# Designing a minibinder against the PTS system glucose-specific EIIA component

The target was the bacterial PTS system glucose-specific EIIA component.

Target sequence: MGLFSKKIQIKAPINGKLIDITEVKDEAFSSKALGDGMAIIPSEGKVYAPVDGEVITMIDTNHAIGLLAGGVEILIHIGMDTVRLGGKYFKAHVKEGDKVKAGTLLIEFEKEEVEKEYDITSPIIISNYSELKSLTKTDPREVNTTEIIMTAVK

Starting binder sequence: MSDKEIVKKAHKKVVKILEKLFKNPEKRPDYLYEMIEITKETIKKVGEEESLKKLEAILMYTEFGLRFIKEGDEMTAFFTLMQVIRSS

Modelled complex:
Amino acid sequence: MGLFSKKIQIKAPINGKLIDITEVKDEAFSSKALGDGMAIIPSEGKVYAPVDGEVITMIDTNHAIGLLAGGVEILIHIGMDTVRLGGKYFKAHVKEGDKVKAGTLLIEFEKEEVEKEYDITSPIIISNYSELKSLTKTDPREVNTTEIIMTAVK
Amino acid sequence: MSDKEIVKKAHKKVVKILEKLFKNPEKRPDYLYEMIEITKETIKKVGEEESLKKLEAILMYTEFGLRFIKEGDEMTAFFTLMQVIRSS
Repeated sequence: MGLFSKKIQIKAPINGKLIDITEVKDEAFSSKALGDGMAIIPSEGKVYAPVDGEVITMIDTNHAIGLLAGGVEILIHIGMDTVRLGGKYFKAHVKEGDKVKAGTLLIEFEKEEVEKEYDITSPIIISNYSELKSLTKTDPREVNTTEIIMTAVK
Repeated sequence: MSDKEIVKKAHKKVVKILEKLFKNPEKRPDYLYEMIEITKETIKKVGEEESLKKLEAILMYTEFGLRFIKEGDEMTAFFTLMQVIRSS
């Protein structure tokens, strides 16, 4: 590690089954067009901050959130095509500009209702991964929100 | 003009259109179609492998950006389209 390297440990933001981003059915995510990362198939409808950082973007439908931690940009997108719900079944607990700590509740969603119509597989993307020195991803497994799933070095 | 210079000029033109897109949201699909057209025409003019890979990536980002715009997922579209700028 160089003198100016910054290491960011990224926890699972959702309890569930961790998979690699290439396993996601939506090609925009699985092709890594939005960045490299992982995804979680949720067991619960609660999304927690995976890092200490700042909410840099939040859409009014509350199905996606962007975070910044030590120059690492993290996009969490809840489910596939869930923008079409127009915010139905989603509740935000934070807003753009808020500072958060790992474990802060960000978004709640009605998992059972959403999954009636939509794939709930939820990408966790490092959108500026091309700016990183490295991104280490852990193995697919069942996870809870205390477990580190990726480590980014910038 | 070399393939690298051709790509550099096309990239600058596409980024300028993207800047207009951010200022004029009511014309977003038209700007994205213009970016796609420029990128596709540039692909026809180059043969170097690295130049083709860069242009194909720009095309992919722009086409996915267009998809998300049409779906109303403006945040995801923004993150996708920012990859065009990062393709230096």

Every structure and every verdict on binding here came from computational prediction, with nothing measured.

## Helix 3 and the end of helix 4

The first design carried Phe64Asn in binder helix 3, and its predicted hold on the target was about the same as that of the starting sequence. The phenylalanine had lain against target Glu27, Ala28 and Ala33, whereas the smaller asparagine reached only Ala28. Meanwhile, binder Arg67 gained a salt bridge to target Asp81, and binder Thr80 a hydrogen bond to the backbone of target Ala33. These may have offset the lost packing. The starting sequence remained the template, meaning the best design so far and the base for the next mutation.

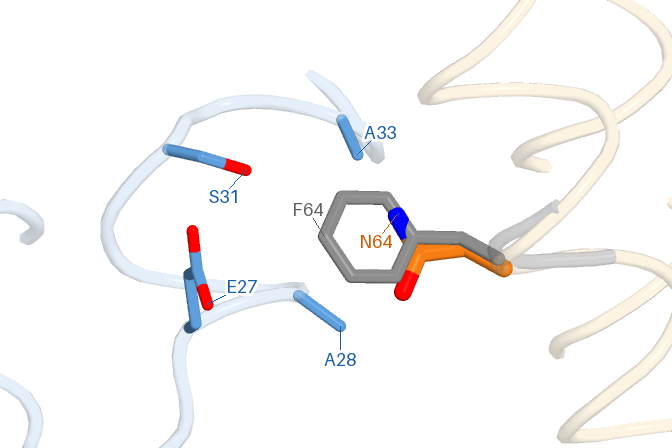
Phe64Asn, with the old side chain in gray, the new one in orange, and target Glu27, Ala28, Ser31 and Ala33 in blue. The close-ups each come from a single predicted structure, whose polar contacts are dashed; the text counts only contacts that most of the models share.

Relative to the template, Arg86Leu in helix 4 made for a far poorer predicted binder. The arginine had formed salt bridges with target Glu73 and Glu131 while resting against Asn128. Leucine kept the Asn128 contact but had no charge to offer the glutamates, which probably explained the large loss. Arg86 stayed.

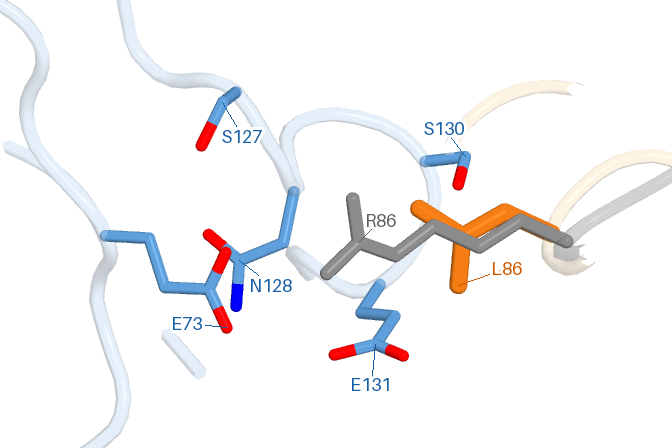
Arg86Leu beside target Glu73, Ser127, Asn128, Ser130 and Glu131.

Back in helix 3, Tyr61Gln raised predicted binding. Tyrosine and glutamine both touched target Ala33, so the contacts at this position did not explain the gain. Elsewhere, binder Met60 picked up target Ser31, and target Leu34 gained a contact with binder Gln83 while losing that with binder Thr76. A slimmer, more flexible side chain may have let the helices settle differently. This design became the template.

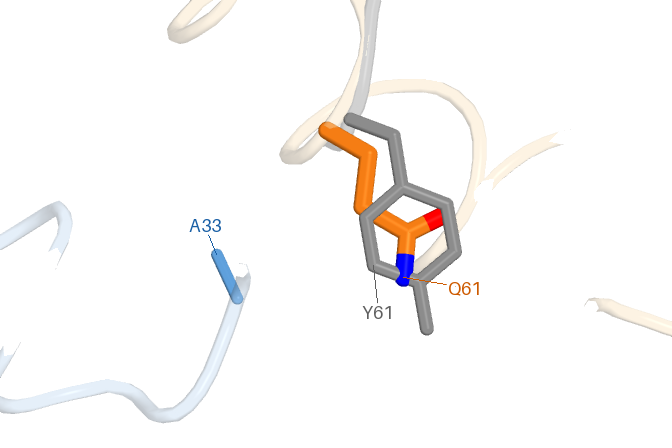
Tyr61Gln next to target Ala33.

## The face of helix 4

Introducing Met75Leu/Met82Lys into the binder increased its predicted affinity. Leu75 occupied much the same patch as the methionine, against target Thr57, Met58, Ile59 and Ala64, though it no longer reached Ile65. Met82 had made no lasting contact, but Lys82 formed a salt bridge with target Glu73, already a partner of binder Arg86. In addition, binder Asp73 nestled against target His63, binder Thr76 hydrogen-bonded to target His77, and binder Phe79 met target Gly66.

Another positive charge beside an acidic patch was a plausible benefit, as was a less flexible hydrophobic residue at position 75. Neither mutation was tested alone, so the credit belonged to the pair. Both joined Tyr61Gln in the template.

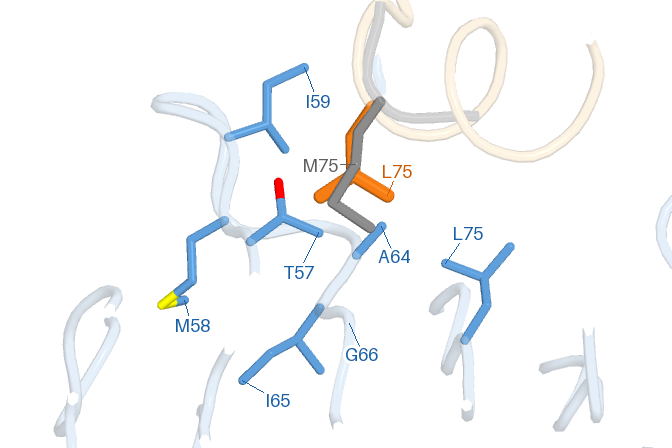
Met75Leu among target Thr57, Met58, Ile59, Ala64, Ile65, Gly66 and Leu75.

## Helix 3 and the supporting helices

In the Met60Gln design, the binder's modelled hold on the target was essentially unchanged. Either side chain at this helix 3 position leaned on target Ala33, although neighbouring binder Gln61 lost its own contact with that alanine. Glutamine is close to methionine in length, which may have been all this spot required. The template kept Met60.

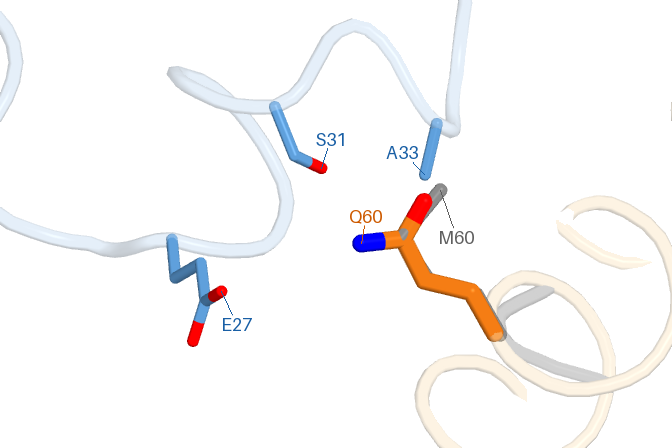
Met60Gln near target Glu27, Ser31 and Ala33.

Compared with the template, Lys45Gln in helix 2 gave a roughly equivalent binder in the prediction. Neither residue engaged the target consistently, so the deleted charge had no partner there to lose. The mutation was not carried forward.

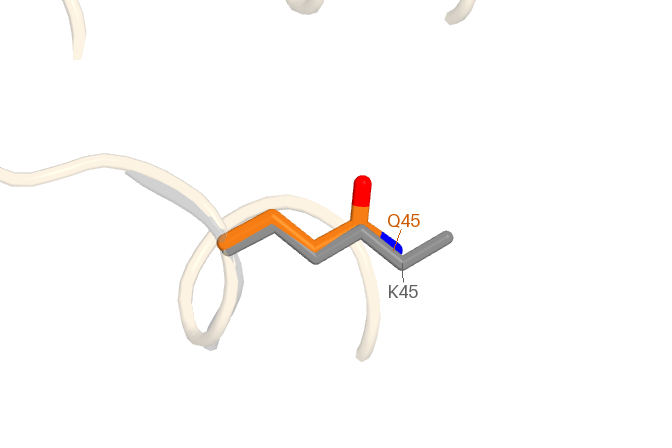
Lys45Gln, with no target residue close enough to be drawn.

The helix 3 pair Phe64Met/Phe68Val sharply lowered predicted binding. In the template, Phe64 had covered target Glu27, Ala28 and Ala33, and Phe68 had sat against target Ala28 and Phe29. The mutant could not be placed reliably on the target, leaving no new contacts to interpret.

Losing both broad aromatic surfaces probably removed too much packing from this target helix. The earlier tolerance of Phe64Asn cast some suspicion on the short, branched valine at position 68, but that design had a different substitution and template, so the blame could not be assigned. Both phenylalanines stayed.

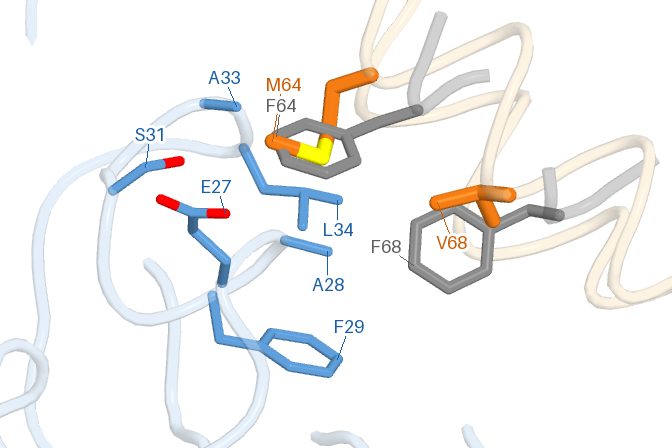
Phe64Met/Phe68Val with target Glu27, Ala28, Phe29, Ser31, Ala33 and Leu34.

Putting Glu5Lys into binder helix 1 left the computed affinity about where it was. Although the charge was reversed, neither side chain had a regular partner on the target. The template kept Glu5.

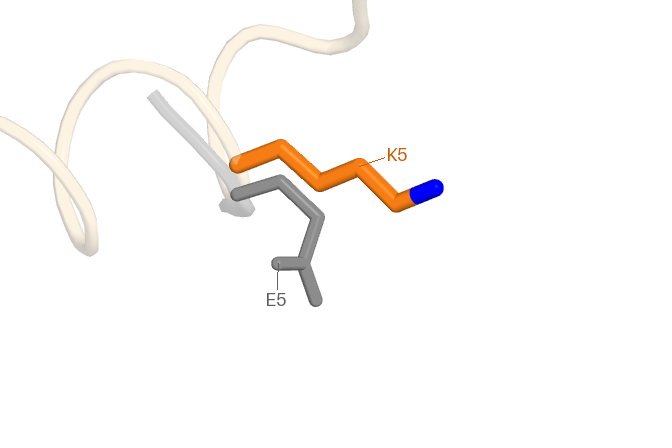
Glu5Lys, with no target residue within drawing range.

With Ile17Thr, also in helix 1, the binder's expected grip was much the same. This position stayed out of the interface with either the hydrophobic isoleucine or the smaller, more polar threonine. The mutation was not adopted.

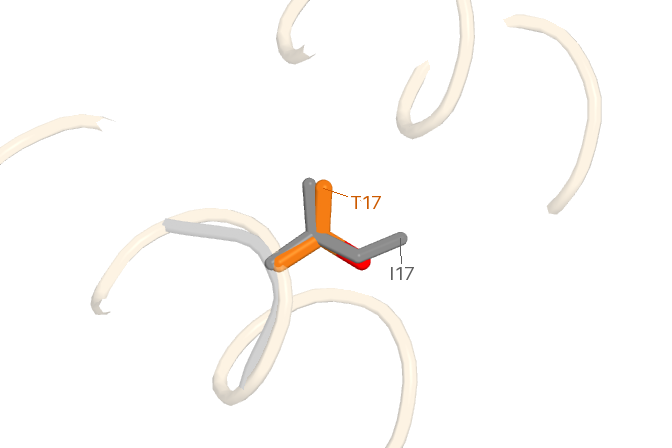
Ile17Thr, with no part of the target near enough to show.

## The loop between helices 3 and 4, and the scaffold

Set against the template, Asp73His produced a much poorer predicted binder. From the loop between helices 3 and 4, Asp73 had hydrogen-bonded to target His63 and His77 and fitted against His63 and Val83. The histidine design yielded no trustworthy bound arrangement. A compact carboxylate is well suited to accepting hydrogen bonds from histidines, and a bulkier, mostly neutral ring presumably could not reproduce that fit. Asp73 was retained.

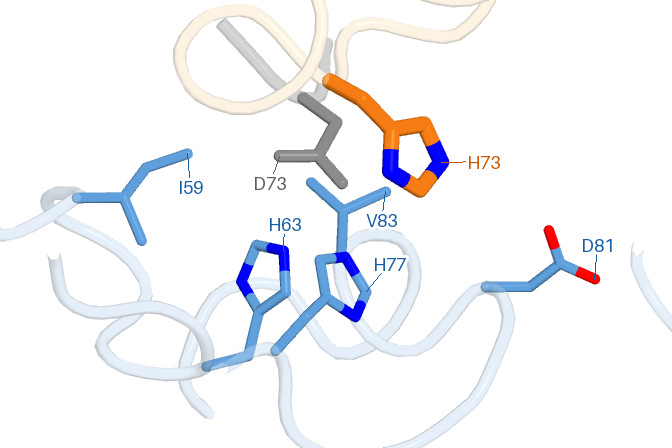
Asp73His among target Ile59, His63, His77, Asp81 and Val83.

Over in helix 1, Phe22Tyr kept predicted binding steady. The phenylalanine had no persistent contact with the target, and adding a hydroxyl to the ring created none. The template stayed as it was.

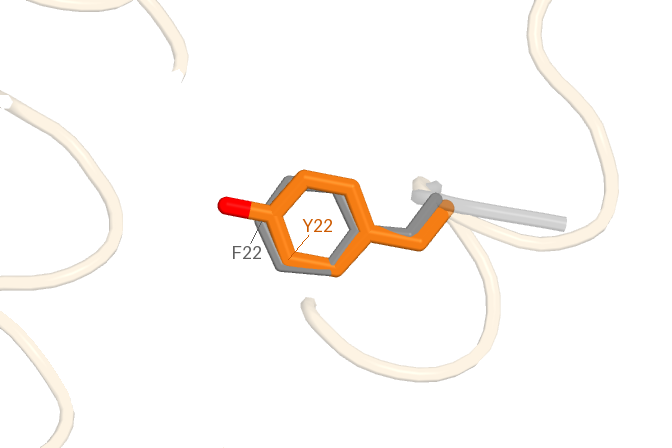
Phe22Tyr, with no target residue close enough to appear.

## Along helices 3 and 4

Introducing Phe64Asn/Gln83Asn decreased the binder's predicted affinity. As before, Asn64 touched target Ala28 but gave up Glu27 and Ala33. In helix 4, Gln83 had hydrogen-bonded to the backbone of target Leu34 and Ser127 and had also lain against Leu34. Asn83 kept those hydrogen bonds and added another to the backbone of target Ala33, but lost the packing. Elsewhere, binder Arg67 gained a salt bridge to target Asp81, binder Thr76 met target Leu34, and binder Gln61 lost target Ala33.

Because Phe64Asn alone had been neutral, the shorter side chain at position 83, or the combined loss of packing, seemed the likely cause. The template had changed since that test, however, so this remained an inference. The extra polar contacts evidently did not compensate, and neither mutation was kept.

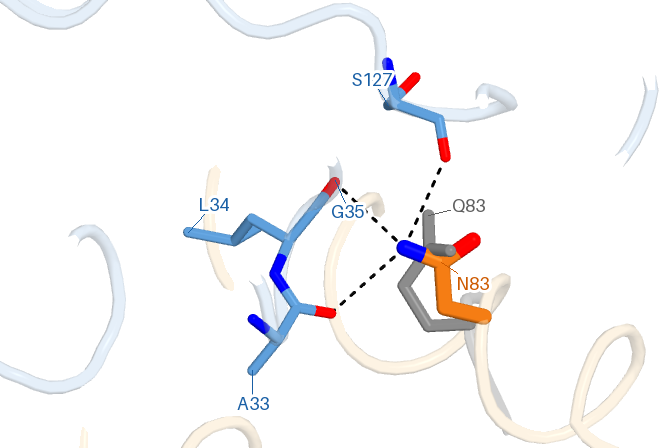
Gln83Asn beside target Ala33, Leu34, Gly35 and Ser127.

In the Glu71Gln design, the computed hold on the target hardly moved. Glu71, in helix 3, had placed its negative charge close to target Asp81, and glutamine replaced that pairing with a hydrogen bond. The swap looked favourable on paper, and the contacts did not explain why it brought no clear gain. The template kept Glu71.

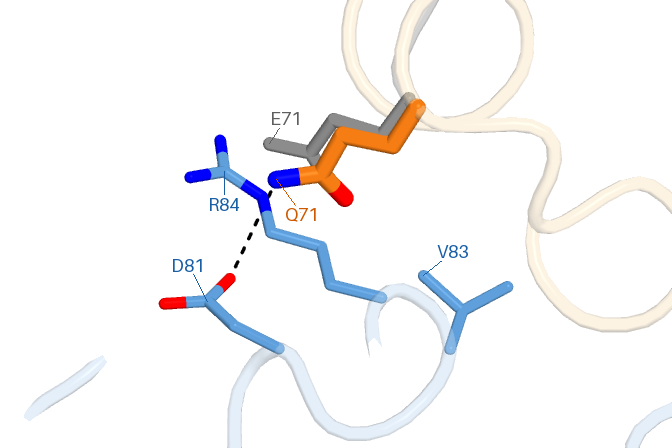
Glu71Gln near target Asp81, Val83 and Arg84.

Relative to the template, Glu56Asn/Met60Gln in helix 3 gave a comparable predicted binder. Position 56 had no settled contact with the target before or after, and Gln60 again took over the methionine's contact with target Ala33. This agreed with the result for Met60Gln alone, and the pair was not carried forward.

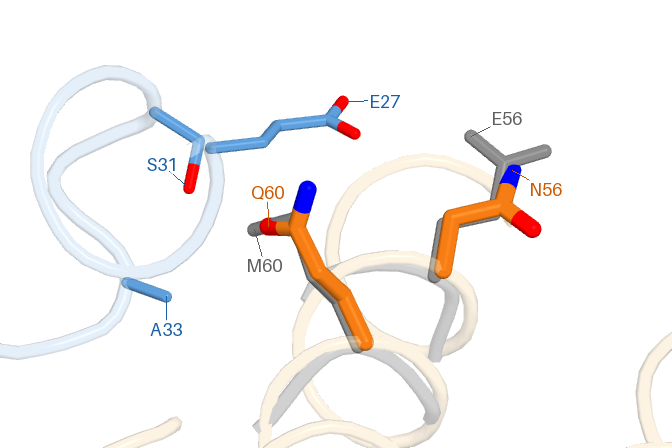
Glu56Asn/Met60Gln with target Glu27, Ser31 and Ala33.

In helix 4, Phe79Tyr held predicted binding roughly level. The phenylalanine had rested on target Thr57, Gly66, Leu75 and Ser127. Tyrosine kept all but Gly66 and added a hydrogen bond to Thr57. That bond may only have repaid the cost of taking a hydroxyl out of water. Phe79 stayed.

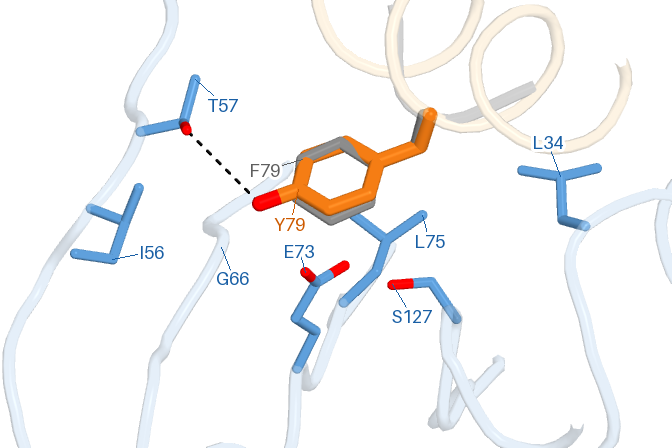
Phe79Tyr among target Leu34, Ile56, Thr57, Gly66, Glu73, Leu75 and Ser127.

## The whole interface

The best design overall was Tyr61Gln/Met75Leu/Met82Lys. It was predicted to bind far better than the starting sequence, and its interface was modelled with confidence.

Final binder sequence: MSDKEIVKKAHKKVVKILEKLFKNPEKRPDYLYEMIEITKETIKKVGEEESLKKLEAILMQTEFGLRFIKEGDELTAFFTLKQVIRSS

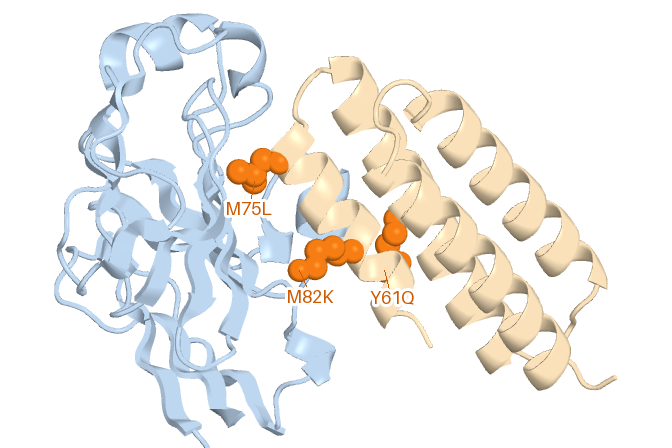
The final complex, with the target in pale blue, the binder in pale orange, and the Tyr61Gln/Met75Leu/Met82Lys side chains as orange spheres.

The predictions favoured a binder that combined hydrophobic packing with well-placed charges. On helix 4, that meant an aliphatic residue at position 75 against target Thr57, Met58, Ile59 and Ala64, and an aromatic ring at position 79, with or without a hydroxyl, over target Thr57 and Leu75. Farther along, it meant positive charge, with binder Arg86 facing target Glu73 and Glu131 and binder Lys82 also reaching Glu73. Binder Leu75 and Lys82 were supported only as a pair. In the binder's loop, aspartate at position 73 suited target His63 and His77.

On helix 3, the predictions favoured glutamine over tyrosine at position 61, and keeping aromatic cover from positions 64 and 68 around target Ala28, though the ring at 64 was dispensable on its own in the starting design. Binder positions 60 and 71 accepted glutamine without benefit, and mutations outside the interface made little difference. The changes to avoid, by these predictions, were removing the charge at 86, putting histidine at 73, replacing Phe64 and Phe68 together with smaller residues, and shortening both 64 and 83 to asparagine.